Side-chain substitutions in a nanobody designed against a DUF1540 domain

The site on this DUF1540 domain-containing protein, from an unclassified Candidatus Epulonipiscium, mixes hydrophobic and charged side chains on its strands with polar loops. A binder must cover the nonpolar surface while accommodating the neighboring charges and backbone groups. All structures and outcomes here are model predictions, untested by experiment.

Target sequence: MPRLICNVDTCGHHYDSLCGLNSIGITGSSATTDSETKCSNFITYAGASNSMTGGSLNLDVQCQAVNCTHNERQKCQADFISIAGINAFTESDTECSGFCPK

Starting nanobody (VHH): QVQLQESGGGLVQPGGSLRLSCIASGRVSDDALIGWFRQVPGKERTFVSGIRWSNGTTYYVNSVKGRFTISRDRAKNTVYLQMNSLKPEDTAVYYCAAFYDDDDELYWGQGTQVTVSS

In silico complex, binder last:
Amino acid sequence: MPRLICNVDTCGHHYDSLCGLNSIGITGSSATTDSETKCSNFITYAGASNSMTGGSLNLDVQCQAVNCTHNERQKCQADFISIAGINAFTESDTECSGFCPK
Amino acid sequence: QVQLQESGGGLVQPGGSLRLSCIASGRVSDDALIGWFRQVPGKERTFVSGIRWSNGTTYYVNSVKGRFTISRDRAKNTVYLQMNSLKPEDTAVYYCAAFYDDDDELYWGQGTQVTVSS
């Protein structure tokens, strides 16, 4: 599992640069650049956030971006990745900054 | 347990340069990733750059690629962030942080202010 830092400060799962989920999905099966990837778990508010135990630094990352060197059987094998999208309004404003094209 | 002390912040004109230092006291284990975060008032801290202590692998967010360079000096237990071509949007408090395998915590320094303005 990669260590994950999330910069999507408007996401309901965001907690001080961490993600409160145990797993996330990255879309972008045709992606050739990191801007063509998206975090599919983005939400615009924390309606389901009932626990403030903090986020997890290590997450399971399900990744559809098959052109990424870190993608192995649709799982991210990177050591470290970050999710970009400061002030995102939708998941399309997010991206995986760890994307590395083959 | 690591303690981190930042230095090198200051006031600089747009296009200028600064070098931040983060000195770790105590032993930094080989599994550490040490990085820089920045915080604008009223916002949460955001990742800027990181370096794996053992092998020197570097990480950058896109907004700083080509302008910022992270490096480490293992003999001095120090991580550096060379910031070139600074822009007003780089204005923030910069924090050093350490990440360890099998530990779900970030270990934070006290922060150093970087202000880019004319």

Numbering is sequential along each chain and follows no antibody scheme. Substitutions are always in the binder.

Initially, binder framework residues F37 and F47 pack against target I5, and L33, F47 and Y59 against target F80. F99, in the third binding loop (CDR3), contacts both. Binder R45, R52 and D101 form salt bridges with target D16, D79 and R3, respectively.

Trial 1. D101→Y with D104→L, both in CDR3, shifts predicted binding downward. D101 pairs with target R3, while D104 grazes the target loop S56–N58. The variant lacks both negative charges and has no reliable pose. Losing the salt bridge may contribute, but neither substitution is isolated.

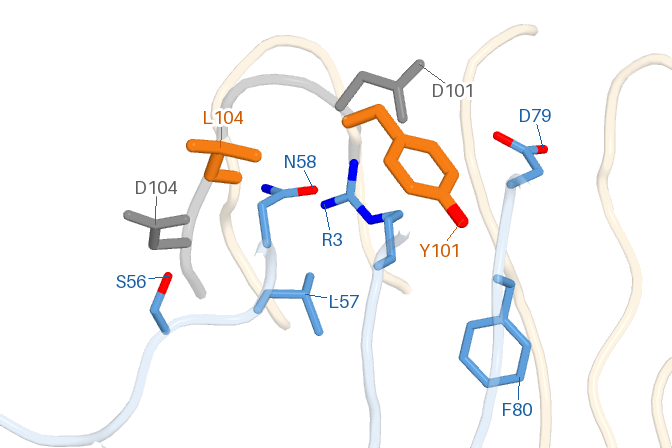
D101→Y and D104→L laid onto the earlier pose near target R3, S56–N58, D79 and F80, with old side chains gray, new ones orange and target residues blue. Throughout, dashed lines are the polar contacts of just the one model drawn; a bond that most other predictions lack is treated as absent in the text.

Trial 2. With D101→E alone, the binder plausibly binds worse in the model. Glutamate keeps the charge that pairs with target R3, yet the pose becomes uncertain. Side-chain length may therefore matter as well as charge.

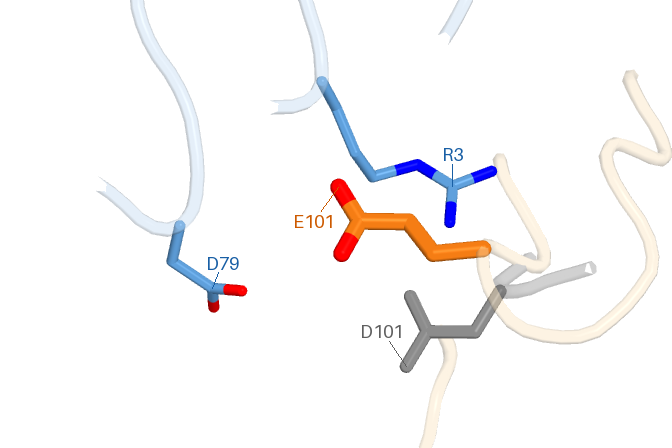
D101→E laid onto the earlier pose beside target R3 and D79.

Trial 3. Y100→V in CDR3 lowers predicted affinity relative to the running best. Tyrosine only brushes target R3, and the valine variant cannot be placed confidently. So marginal a contact does not explain the decline.

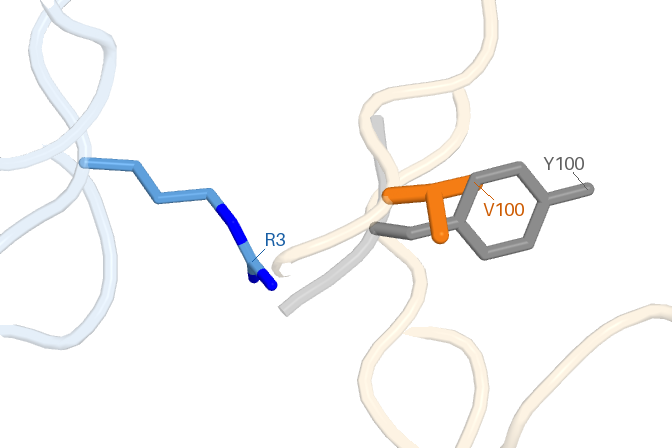
Y100→V beside target R3.

Trial 4. Y59→R in CDR2 loosens the modelled hold on the target. Tyrosine packs against target F80, whereas arginine yields no dependable pose. A flexible, charged chain is probably a poor replacement for a ring against this aromatic surface.

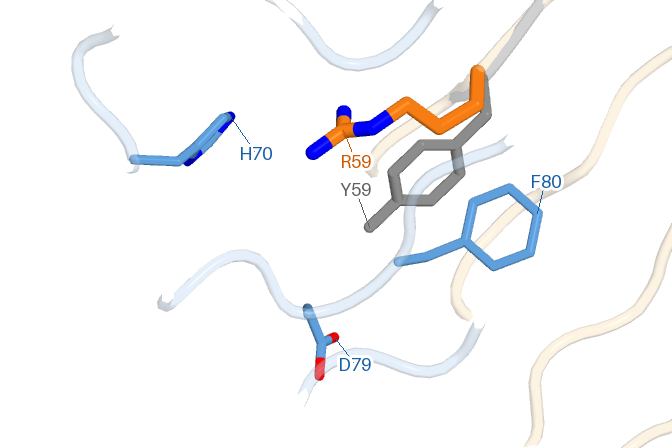
Y59→R laid onto the earlier pose near target H70, D79 and F80.

Trial 5. In the D104→P variant, predicted recognition about equals that of the running best. Proline stays in light contact with target L57 and N58. Binder L33 and F99 gain interactions with target R3, while binder N62 loses hydrogen bonds to target D34 and E95. The aspartate appears dispensable at this stage, but proline is not carried forward.

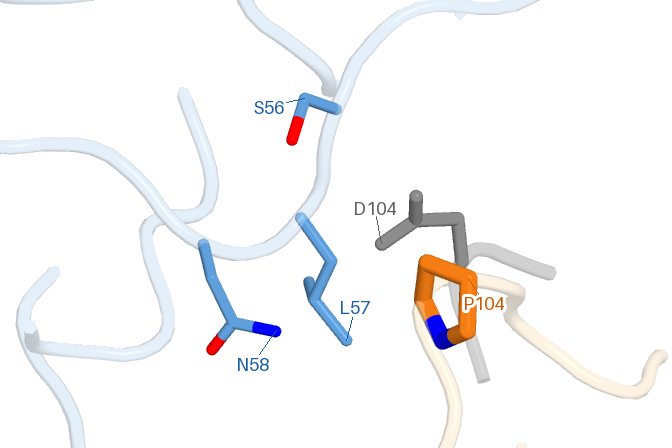
D104→P beside target S56, L57 and N58.

Trial 6. Y100→V with D104→R moves computed binding downward. The original residues lie lightly against target R3 and S56–N58, respectively, and the variant has no settled pose. Since Y100→V alone is also unfavorable in this background, the effect of arginine is unresolved.

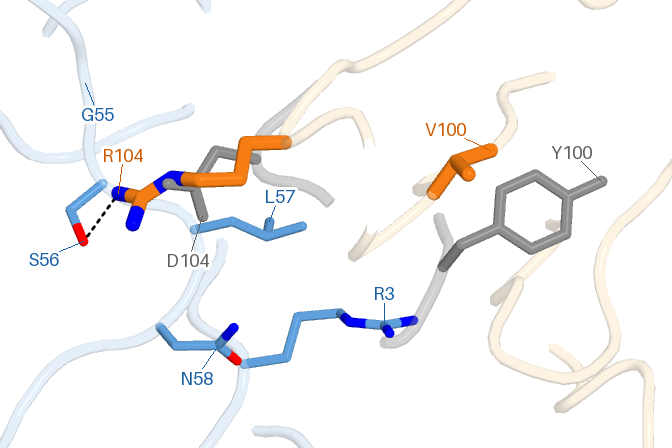
Y100→V and D104→R near target R3 and G55–N58.

Trial 7. With D103→K in CDR3, the binder is expected to bind worse. Aspartate makes only glancing contact with target L57, and the lysine variant's placement is uncertain. Charge reversal might disturb this acidic binder loop, but the contacts offer no explanation.

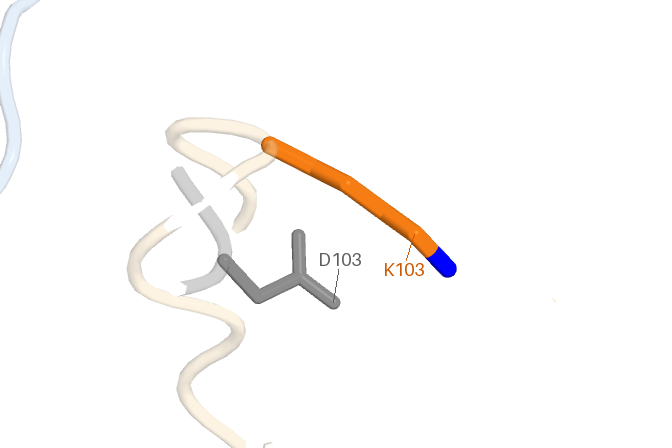
D103→K, with no target residue close enough to draw.

Trial 8. L106→Y in CDR3 decreases predicted affinity. Leucine sits at the edge of target I5, D16 and L18, and tyrosine leaves no trustworthy pose. A rigid, bulky ring may fit poorly in this partly aliphatic patch.

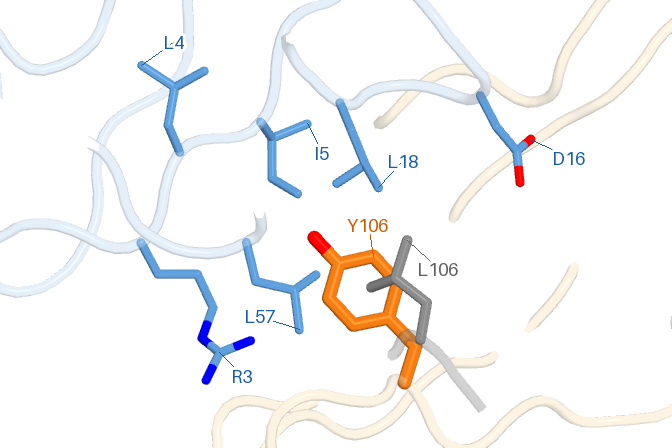
L106→Y near target R3, L4, I5, D16, L18 and L57.

Trial 9. N55→D in CDR2 with E105→R in CDR3 gives a firmer modelled hold. Binder position 55 has no persistent target contact before or after, and R105 merely approaches target L57. Binder L33 gains packing on target R3, and F99 a backbone hydrogen bond to it. Both also appear with the neutral D104→P, so they do not fully explain the gain. The two substitutions enter the running best, their separate contributions unknown.

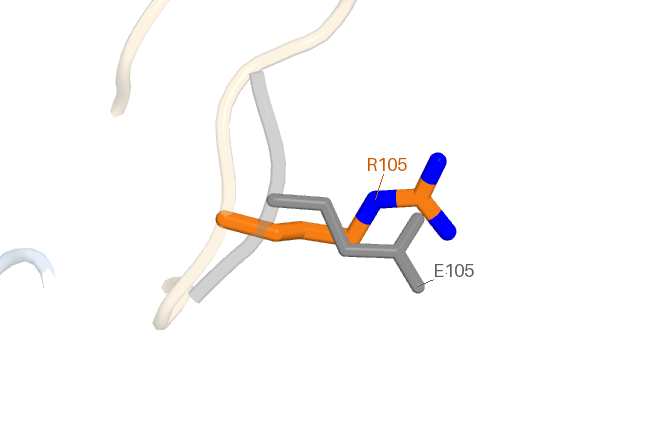
E105→R, with no target residue close enough to draw.

Trial 10. In the Y59→N variant, predicted recognition is far poorer than in the running best. The ring that covers target F80 gives way to a short amide, and the pose becomes unreliable. Together with Y59→R, this suggests that F80 needs a broad packing partner here.

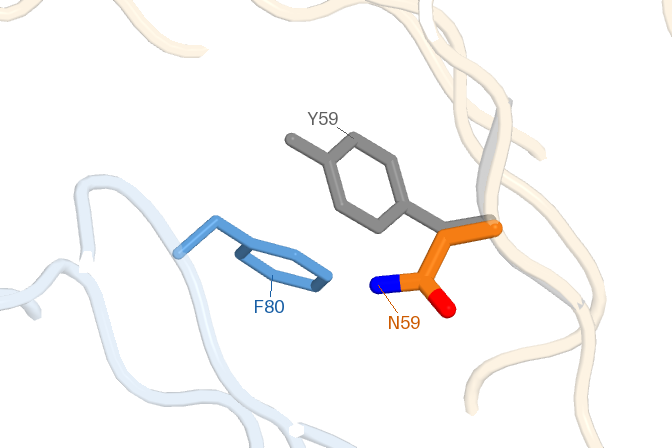
Y59→N laid onto the earlier pose beside target F80.

Trial 11. L106→M leaves predicted binding essentially level. Leucine now packs on target I5, and methionine extends that contact to L18 and L57. A flexible hydrophobic chain seems tolerated, but the wider contact brings no clear benefit, so leucine stays.

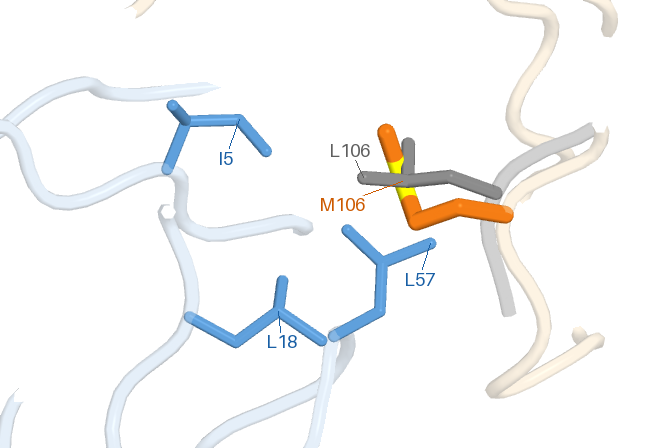
L106→M against target I5, L18 and L57.

Trial 12. With F99→L, the binder plausibly binds better in the model. Leucine preserves the backbone hydrogen bond to target R3 and the packing on L57 and F80, and adds packing on I5. Binder L33 loses its packing on R3, but D104 gains hydrogen bonds to target L57 and N58, and L106 reaches target L18. The smaller side chain may let CDR3 settle closer. This variant becomes the running best.

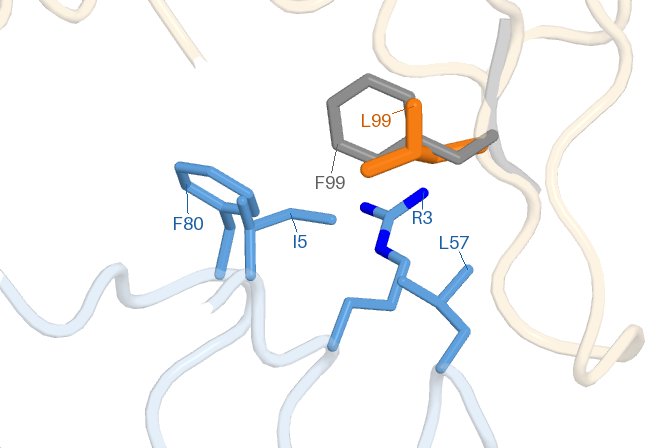
F99→L among target R3, I5, L57 and F80.

Trial 13. D101→E with D104→E sharply decreases predicted affinity. E101 retains the salt bridge to target R3. E104 still bonds to the target L57 backbone, but lacks the aspartate's backbone-to-backbone pairing there, its packing on S56 and its hydrogen bonds to N58. Binder L106 also loses packing on L57. Extra length at 104 may disrupt this fit, although D101→E, unfavorable alone earlier, could share responsibility.

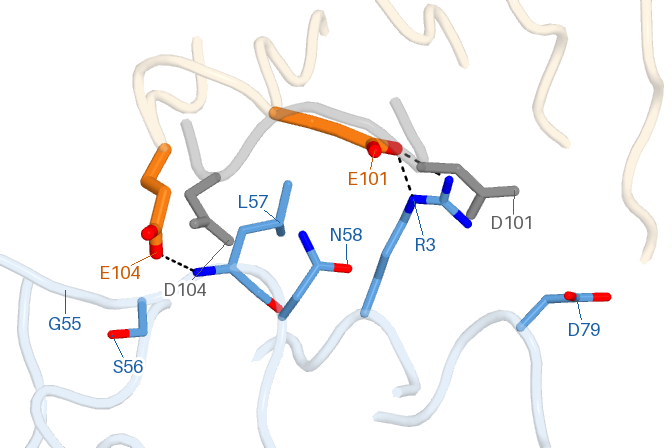
D101→E and D104→E near target R3, G55–N58 and D79.

Trial 14. Y100→V, made on the current running best, leaves the modelled hold neither firmer nor looser. Tyrosine skims target R3, L57 and N58, and valine only L57. Binder D101 gains packing on R3 and D104 a hydrogen bond to target S56, while D103 loses its backbone bond to N58. The contrast with trial 3 suggests that the effect depends on the surrounding sequence. Tyrosine is kept.

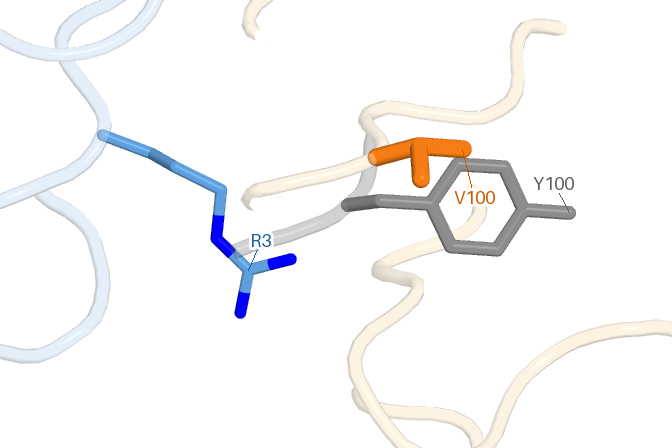
Y100→V near target R3.

Trial 15. In the L33→Q variant, altered in CDR1, predicted recognition is much poorer. Glutamine still packs on target F80 and also reaches R3, but binder D104 loses its hydrogen bonds to the backbone of target L57 and N58. A polar amide probably suits F80 less well than leucine and may shift the neighboring CDR3.

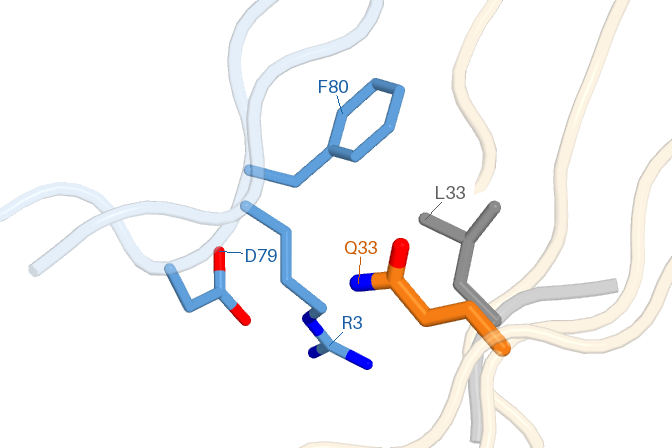
L33→Q near target R3, D79 and F80.

Trial 16. A32→V in CDR1 moves predicted binding upward. Both residues make only faint contact with target R3, but binder D101 gains packing on it. Valine may support the loops indirectly, though the same packing appears without benefit in trial 14, so the cause is uncertain. The substitution joins the running best.

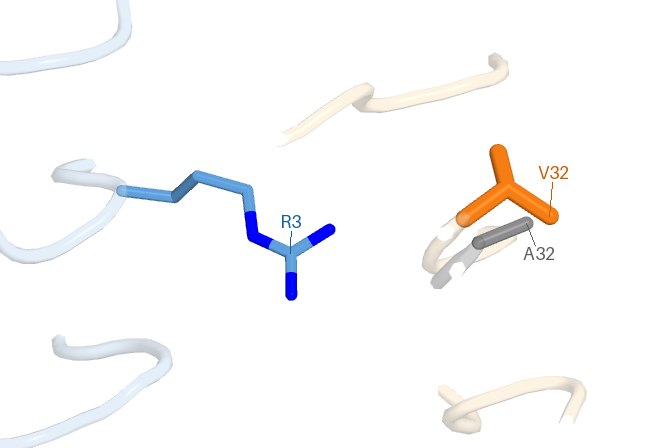
A32→V beside target R3.

Trial 17. With L99→F and D101→T in place, the binder is expected to bind far worse. Phenylalanine contacts the same target residues as leucine, whereas threonine only grazes R3, against which aspartate packs. Binder K43 loses its salt bridge to target D9, and D104 its backbone pairing with target L57. Both the restored bulk and the lost charge may contribute. Neither substitution is kept.

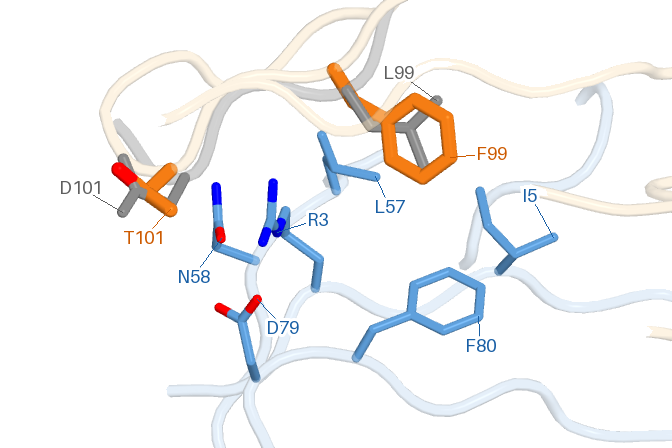
L99→F and D101→T near target R3, I5, L57, N58, D79 and F80.

Trial 18. D104→H decreases predicted affinity relative to the running best. Histidine preserves backbone pairing with target L57 and hydrogen-bonds to S56, but only packs against N58, to which aspartate hydrogen-bonds. The backbone bond to N58 from binder D103 passes to D102, and binder D101 lies near the like-charged target D79. The compact carboxylate appears to fit this loop arrangement better, and is retained.

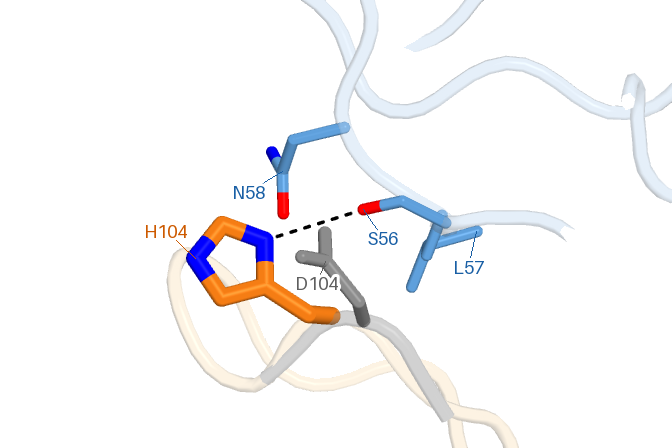
D104→H beside target S56, L57 and N58.

The best design overall comes from trial 16 and carries A32→V, N55→D, F99→L and E105→R. Its interface is modelled with confidence, and its predicted binding is far better than that of the start.

Final sequence: QVQLQESGGGLVQPGGSLRLSCIASGRVSDDVLIGWFRQVPGKERTFVSGIRWSDGTTYYVNSVKGRFTISRDRAKNTVYLQMNSLKPEDTAVYYCAALYDDDDRLYWGQGTQVTVSS

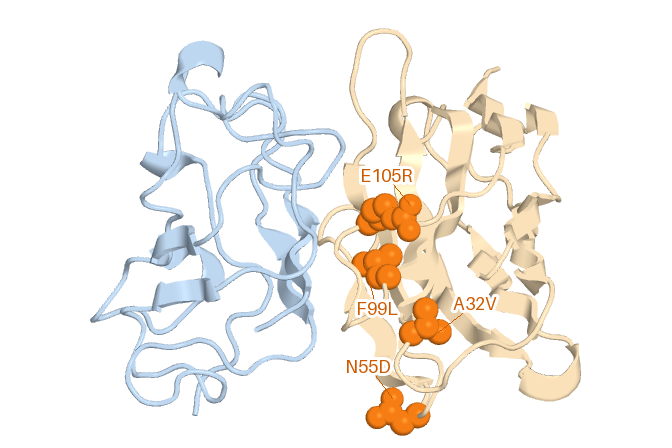
The final complex, with the target pale blue, the binder pale orange and side chains that differ from the start as orange spheres.

The predictions favor hydrophobic coverage of target I5, L18, L57 and F80. Binder L33 and Y59 meet F80, position 99 does better with leucine than phenylalanine, and position 106 accepts leucine or methionine. Framework F37 and F47 complete this surface, and K43, R45 and R52 pair with target D9, D16 and D79, although none of these is varied.

Around that core, the predictions favor short acidic side chains: binder D101 beside target R3 and, once CDR3 bonds to target L57 and N58, D104. Valine at binder position 32 and the D55/R105 pair are favored despite little direct contact. The changes to avoid are the polar replacements tried at 33 and 59, tyrosine at 106, lysine at 103, glutamate at 101 and histidine at 104. Reaching more target residues does not by itself improve predicted binding.